User: The target is a gamma-glutamylcyclotransferase from Pseudomonadota, with this sequence: MSKIAVIGFGSLLWDLDDLAPKVSGKWKMYEGPVLPLEFSLVSKKRHFALALVIDYLDGAPCPTCVIDSIRSDISASVADLAERERMAPSNIGFIDRDSGQSHSHRKETQETFWRWIKDTDYSGAVWTDGERNFETMAGKRFNLTTAQDHLWSLKGVSLEEARRYIREAPSQVQTPLRKALEDSPWWHHEPED

The starting design is a 63-residue minibinder: MSPFAGFDLDADFPDPEALVQAIFRYYNENYAGSGSFSYWSFTAFQDFVQKARRRYRKKRRRQ

In silico complex, binder last:
Amino acid sequence: MSKIAVIGFGSLLWDLDDLAPKVSGKWKMYEGPVLPLEFSLVSKKRHFALALVIDYLDGAPCPTCVIDSIRSDISASVADLAERERMAPSNIGFIDRDSGQSHSHRKETQETFWRWIKDTDYSGAVWTDGERNFETMAGKRFNLTTAQDHLWSLKGVSLEEARRYIREAPSQVQTPLRKALEDSPWWHHEPED
Amino acid sequence: MSPFAGFDLDADFPDPEALVQAIFRYYNENYAGSGSFSYWSFTAFQDFVQKARRRYRKKRRRQ
Repeated sequence: MSKIAVIGFGSLLWDLDDLAPKVSGKWKMYEGPVLPLEFSLVSKKRHFALALVIDYLDGAPCPTCVIDSIRSDISASVADLAERERMAPSNIGFIDRDSGQSHSHRKETQETFWRWIKDTDYSGAVWTDGERNFETMAGKRFNLTTAQDHLWSLKGVSLEEARRYIREAPSQVQTPLRKALEDSPWWHHEPED
Repeated sequence: MSPFAGFDLDADFPDPEALVQAIFRYYNENYAGSGSFSYWSFTAFQDFVQKARRRYRKKRRRQ
């Protein structure tokens, strides 16, 4: 029986949402490929919070997680994840060993997944293939200072969402920004001013 | 020049999760924040993890 892996490294790990009836079993926390990850995506739908994304410029090596899709067809798995992510299917990466087809915005990501899957019993994999957008959205180069300035500028619901999203990421996902924030007193306190 | 040259691939690990956790702990303790990683380094990191997984499975075959 063909078995498709859904790859997780962000909010999927604590909130499957619409994806919950489309997967089975538990997250296998260390069975995915190593990917470069960072909170370098400004998410309008999450009140301009920073979201986790594959990032070859500013990311650090992180483990990723796997959960089994109930689907045997790669296109169905792509659609399931696109619906949960509220993304166009073109922003969902996949590989399919049965057809030899693959898709990602980056060749490096496709190569990583092809090498990873050969050592597994999966017939295919799907992942959220969003692209970093910090420079476009914030108008500044991403670095630890500019990213913290962005977060500092958030207020109310936006700041609460940003704190939840970064703090609730699995502890195994240790990006440069997350490490910097853990050492920042302002990040840990409710704003008083 | 592997950033993992000092990592003991032959140590006993209770499961594959523990093995991978140990690899990331080693990296974080010795190389995180060094500024030495590049795209090539991500490829080498993934290849090391895959080698470690294959070696672990070979050791555990038919228990």

What site does it face?

Reply: The site includes target strand residues G32 to P36 and A60 to P63, loop residues such as Y30, Y56 and Q172, and helix residues such as R115, D119 and K179. Every structure and outcome here is computed, with nothing measured in an assay.

User: I'm worried the first step, F37->V with R53->H, might wreck binding. Should I be?

Reply: Binding is predicted to worsen, so the start remains the parent, the best design so far. In the binder's loop, F37 rests on target P61, while V37 also reaches G59 and A60. On binder helix 2, R53 hydrogen-bonds to the target Y30 backbone, whereas the shorter H53 finds no lasting partner. That loss may be the cost, but neither substitution is tested alone.

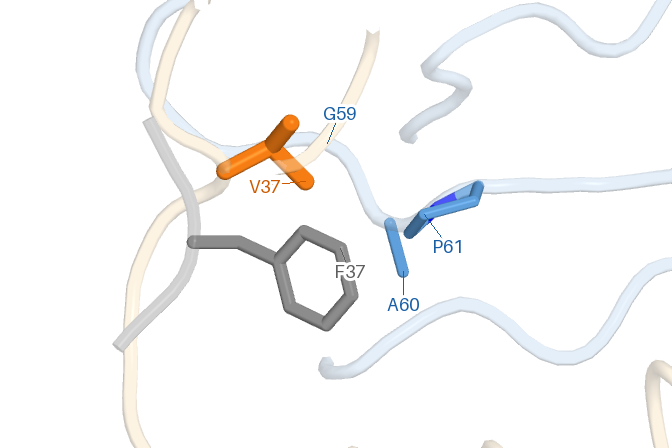
Binder F37->V by target G59, A60 and P61, with the old binder overlaid on the new pose, the old side chain gray, the new orange and target residues blue. Throughout, dashed lines are the polar contacts of just the one model drawn; the text counts only contacts that most of the models share.

User: Is Y39->E tolerated without loss of affinity?

Reply: Yes, predicted affinity is about the same, and the parent stays. Binder loop residue Y39 lies against target Y56 and E108 and hydrogen-bonds to E111. Glutamate keeps none of this, suggesting those contacts contribute little.

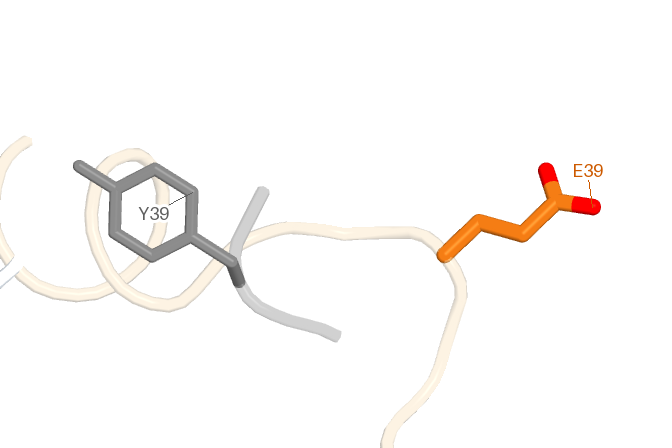
Binder Y39->E, with the old binder overlaid on the new pose and no target residue near enough to draw.

User: Does F42->L outperform the parent?

Reply: Yes, it is predicted to bind better and becomes the parent. On binder helix 2, leucine keeps the contacts with target P36 and P61 and trades A60 for Y56. Its smaller, branched side chain may fit this hydrophobic patch better than a rigid ring. Elsewhere, binder E17 and Q21 gain target M29 and Q172 respectively, so a wider adjustment may contribute.

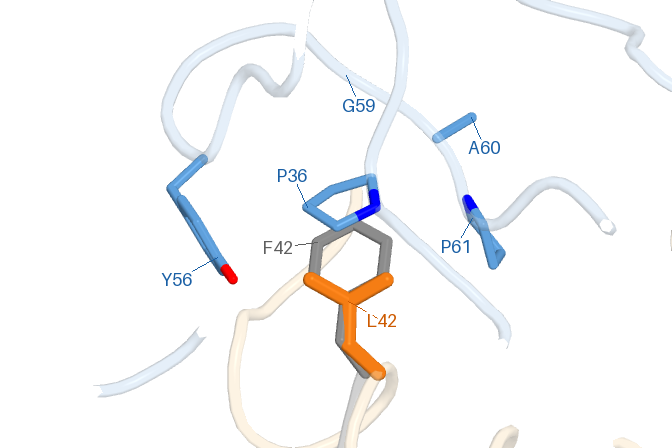
Binder F42->L among target P36, Y56, A60 and P61.

User: Should F24->L with L42->Q be considered a downgrade?

Reply: Yes, a large predicted downgrade, so it is dropped. On binder helix 1, F24 touches target V34, C62, P63 and Q172, while L24 reaches only P61 and P63. Binder Q42 keeps target P36 and Y56 but loses P61. Shrinking one hydrophobic side chain and making another polar could both hurt.

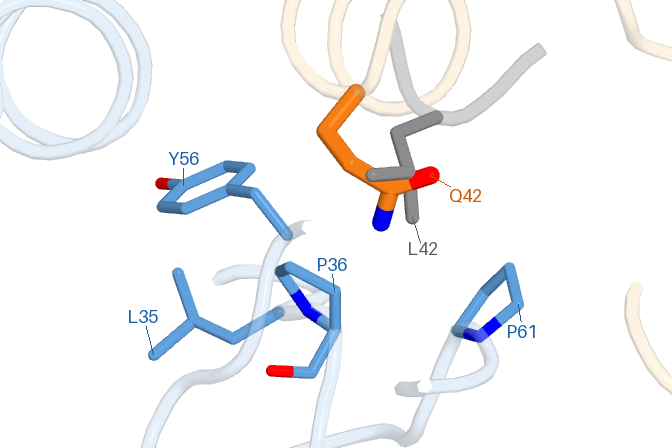
Binder L42->Q beside target L35, P36, Y56 and P61.

User: How would binding shift with Y39->H and R53->K?

Reply: It is expected to weaken, so the parent stands. Binder Y39 has no stable contact in this parent, and H39 gains target E108. Binder R53 hydrogen-bonds to the target Y30 and G32 backbones and leans on E31, whereas lysine only grazes Y30 and E31. Losing arginine's broad hydrogen-bonding group is a plausible cause, though not isolated.

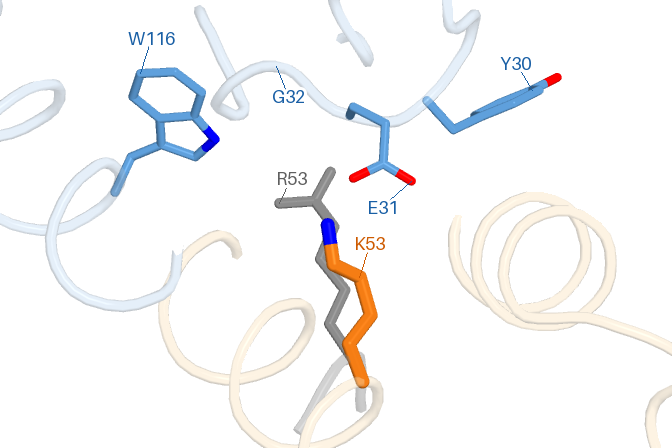
Binder R53->K near target Y30, E31, G32 and W116.

User: Would F45->L be worth keeping?

Reply: Not especially; predicted binding barely changes, and it is left out. On binder helix 2, both side chains cover target V34 and P61, so an aromatic ring seems unnecessary here.

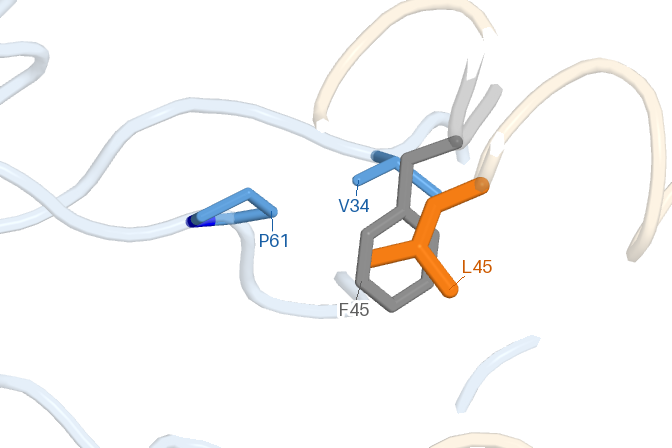
Binder F45->L against target V34 and P61.

User: Should I worry that Q46->R with R53->Q might spoil binding?

Reply: No, predicted binding holds level, and the parent stays. On binder helix 2, Q46 hydrogen-bonds to the target V34 backbone; arginine bonds to target T112 instead, near the like-charged R115. Binder Q53 loses the backbone bonds, while binder R57 gains a salt bridge to target D119. The gains may offset the losses.

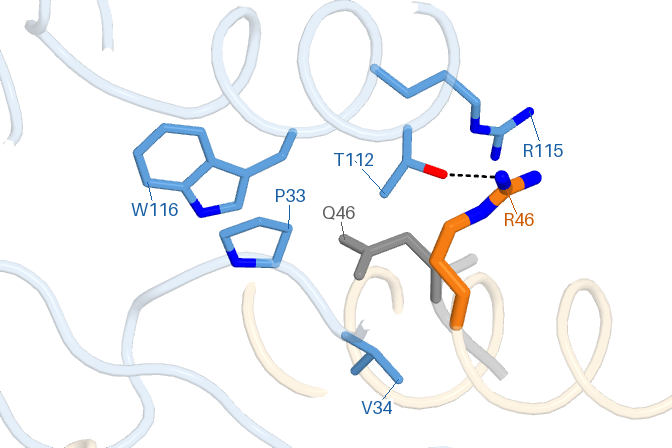
Binder Q46->R among target V34, T112, R115 and W116.

User: Are E17->V and Q21->Y tolerated together?

Reply: Yes, with computed affinity essentially unchanged, so neither is adopted. On binder helix 1, V17 keeps target M29 but loses Y30, and binder Y21 meets target Y30 and Q172 as glutamine does. The added hydrophobic surface brings no apparent net benefit.

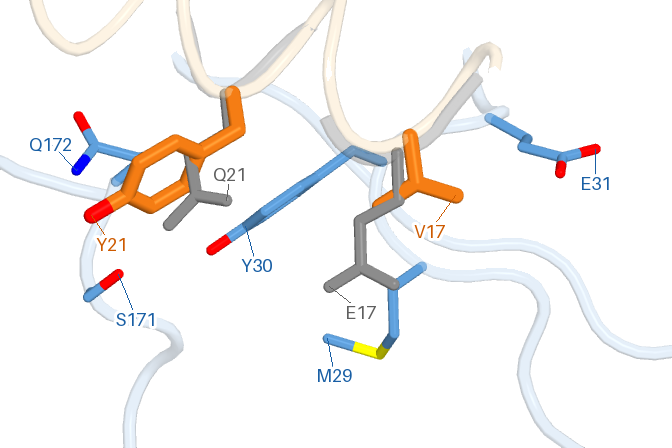
Binder Q21->Y and E17->V by target M29, Y30 and Q172.

User: Does E17->R with R53->D beat the parent?

Reply: No, it is predicted to do far worse and is discarded. In the parent, these positions contact the target stretch from M29 to G32. The variant cannot be placed reliably, so its contacts are unknown. Aspartate cannot donate arginine's hydrogen bonds and might repel target E31, but that is conjecture.

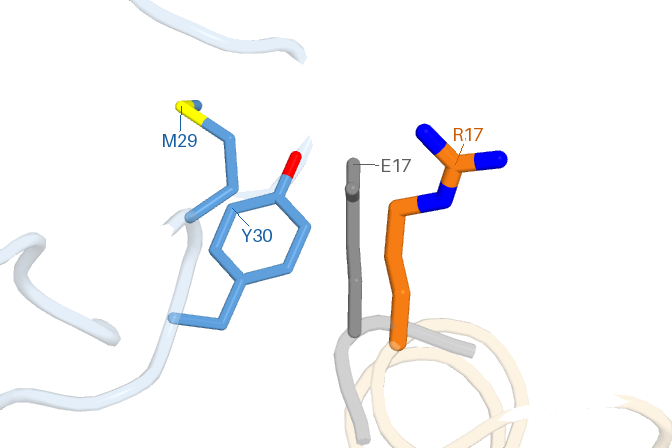
Binder E17->R with target M29 and Y30.

User: Is R25->L with F45->M a downgrade?

Reply: No, this step is a predicted lateral move, leaving the parent in place. On binder helix 1, R25 only brushes target Q172, so leucine has little contact to lose. Binder M45 keeps target P61 but loses V34, suggesting some latitude among hydrophobic side chains there.

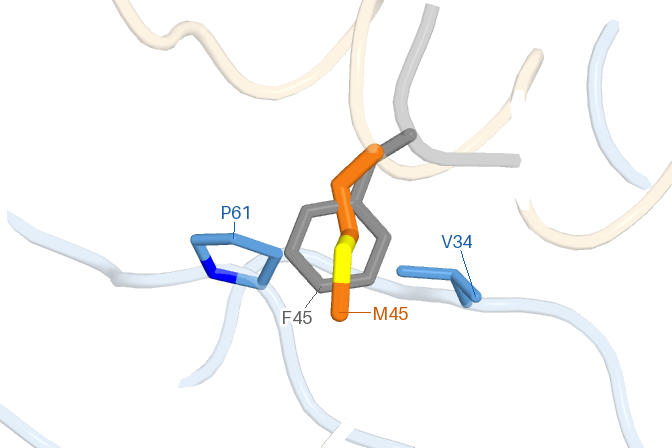
Binder F45->M near target V34 and P61.

User: What happens to binding with V20->R and R25->E?

Reply: It is predicted to weaken sharply, so both are dropped. In the parent, V20 on helix 1 sits against target Y30, and binder R25 skims target Q172. The variant's pose is too uncertain to read contacts from. A long, charged side chain may not fit valine's place, though the charge reversal at 25 could also matter.

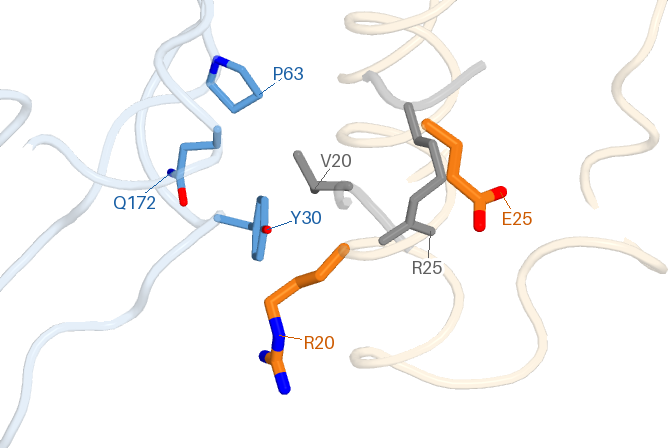
Binder V20->R and R25->E with target Y30, P63 and Q172.

User: Would Q21->D with A32->L be worth adopting?

Reply: Not really; modelled binding hardly moves, and the parent stays. Binder D21 retains target Y30 and Q172, adding a hydrogen bond to the latter. In the binder's loop, A32 grazes target K179, while leucine settles against it and target Q174. These extra contacts yield no clear gain.

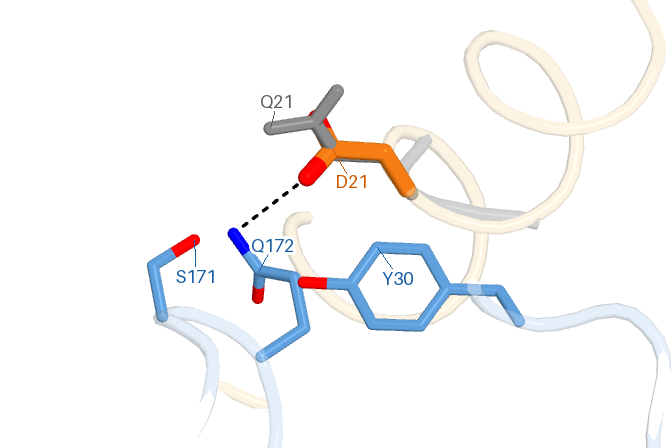
Binder Q21->D beside target Y30, S171 and Q172.

User: I'm worried A22->Q with Q46->N might damage binding. Should I be?

Reply: No, binding is predicted to improve, and this becomes the parent. Position 22 on binder helix 1 has no persistent target contact before or after. Binder N46 keeps the packing and backbone hydrogen bond with target V34 but lets go of P33. A shorter amide may make that bond with less flexibility to lose, but neither substitution can be credited alone.

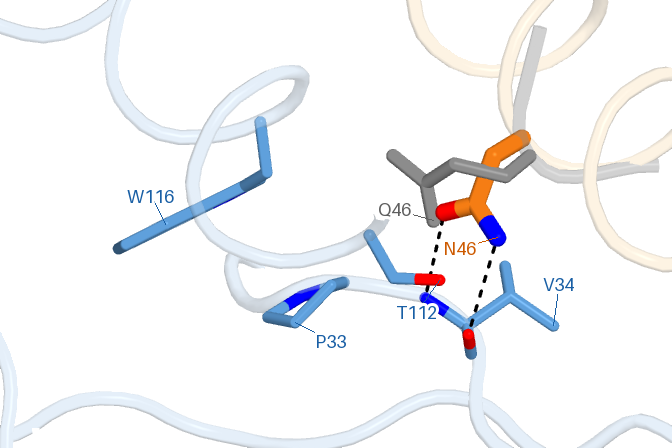
Binder Q46->N among target P33, V34, T112 and W116.

User: Can the binder take F24->M and F45->I without losing affinity?

Reply: No, predicted affinity falls, so the parent holds. Binder M24 keeps only target P63, losing V34, C62 and Q172, while binder I45 still covers target V34 and P61. Since leucine is tolerated at 45, the lost ring at 24 is the likelier cause.

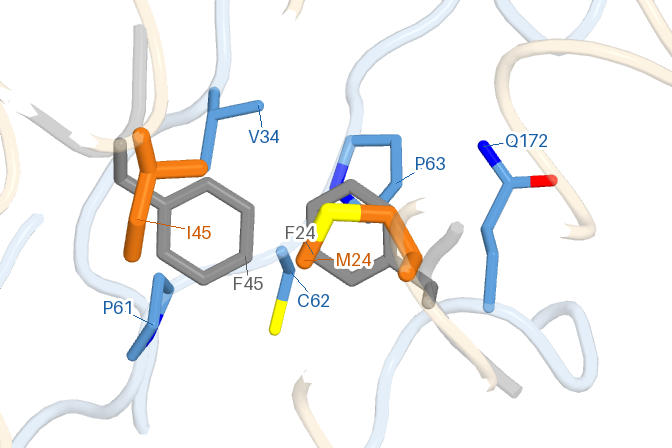
Binder F24->M and F45->I by target V34, P61, C62, P63 and Q172.

User: Does R57->M outperform the parent?

Reply: No, it is predicted to underperform and is set aside. On binder helix 2, R57 has only a glancing contact with target D119, and methionine has no steady one. Losing a positive charge near that aspartate may matter, but the contacts explain little.

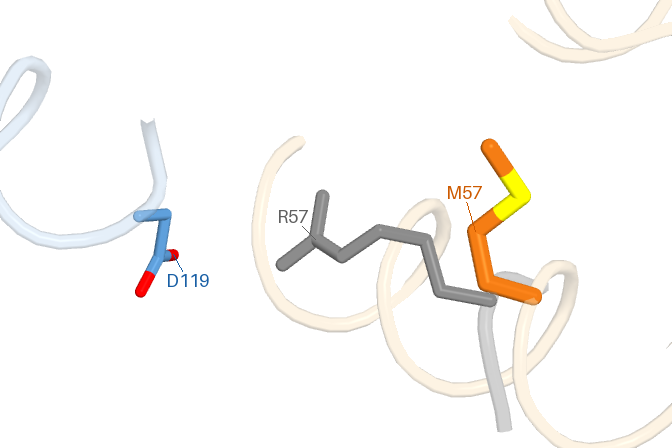
Binder R57->M near target D119.

User: Should V20->Y count as a downgrade?

Reply: Yes, a large one in predicted binding, so it is rejected. Tyrosine touches target Y30 as valine does, but binder Q21, F24 and R25 all lose target Q172. The bulky ring may push helix 1 away from that loop.

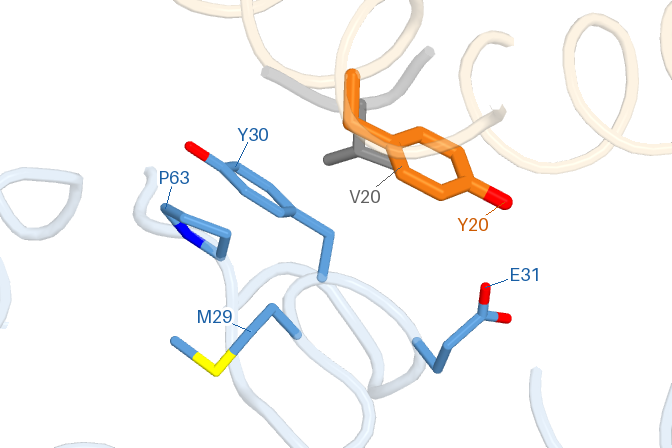
Binder V20->Y among target M29, Y30, E31 and P63.

User: Which design is best overall?

Reply: The one carrying A22->Q, F42->L and Q46->N, which has a confidently modelled interface and is predicted to bind far better than the start: MSPFAGFDLDADFPDPEALVQQIFRYYNENYAGSGSFSYWSLTAFNDFVQKARRRYRKKRRRQ

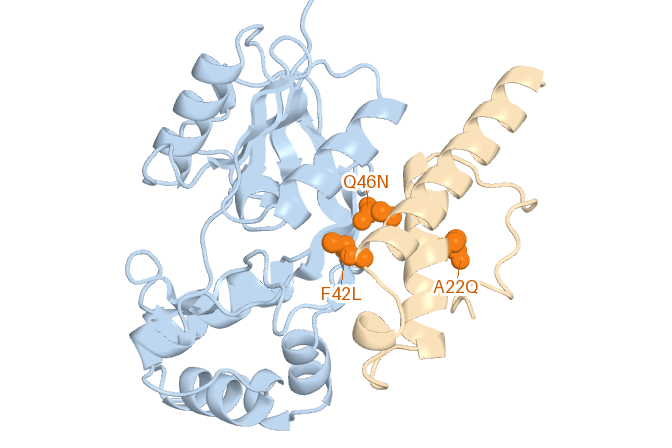
The final complex, with the target pale blue, the binder pale orange and side chains that differ from the start as orange spheres.

User: What does this target want from a binder?

Reply: The predictions favor well-fitted hydrophobic side chains over target V34, P36, P61 and P63: phenylalanine at binder position 24, leucine at 42, and phenylalanine, leucine or methionine at 45. Against target Y30, they favor compact valine at binder position 20.

Around that core, they favor binder N46 and R53 hydrogen-bonding to the target backbone, and binder R57 near target D119. Binder R54 forms a salt bridge with that aspartate but is never varied. Binder positions 21 and 39 appear permissive.

The predictions argue against bulk at binder position 20 and methionine at 57. On the less certain evidence of paired substitutions, they also disfavor charge at 20, a smaller side chain at 24, a polar one at 42, and replacing R53 without compensating contacts.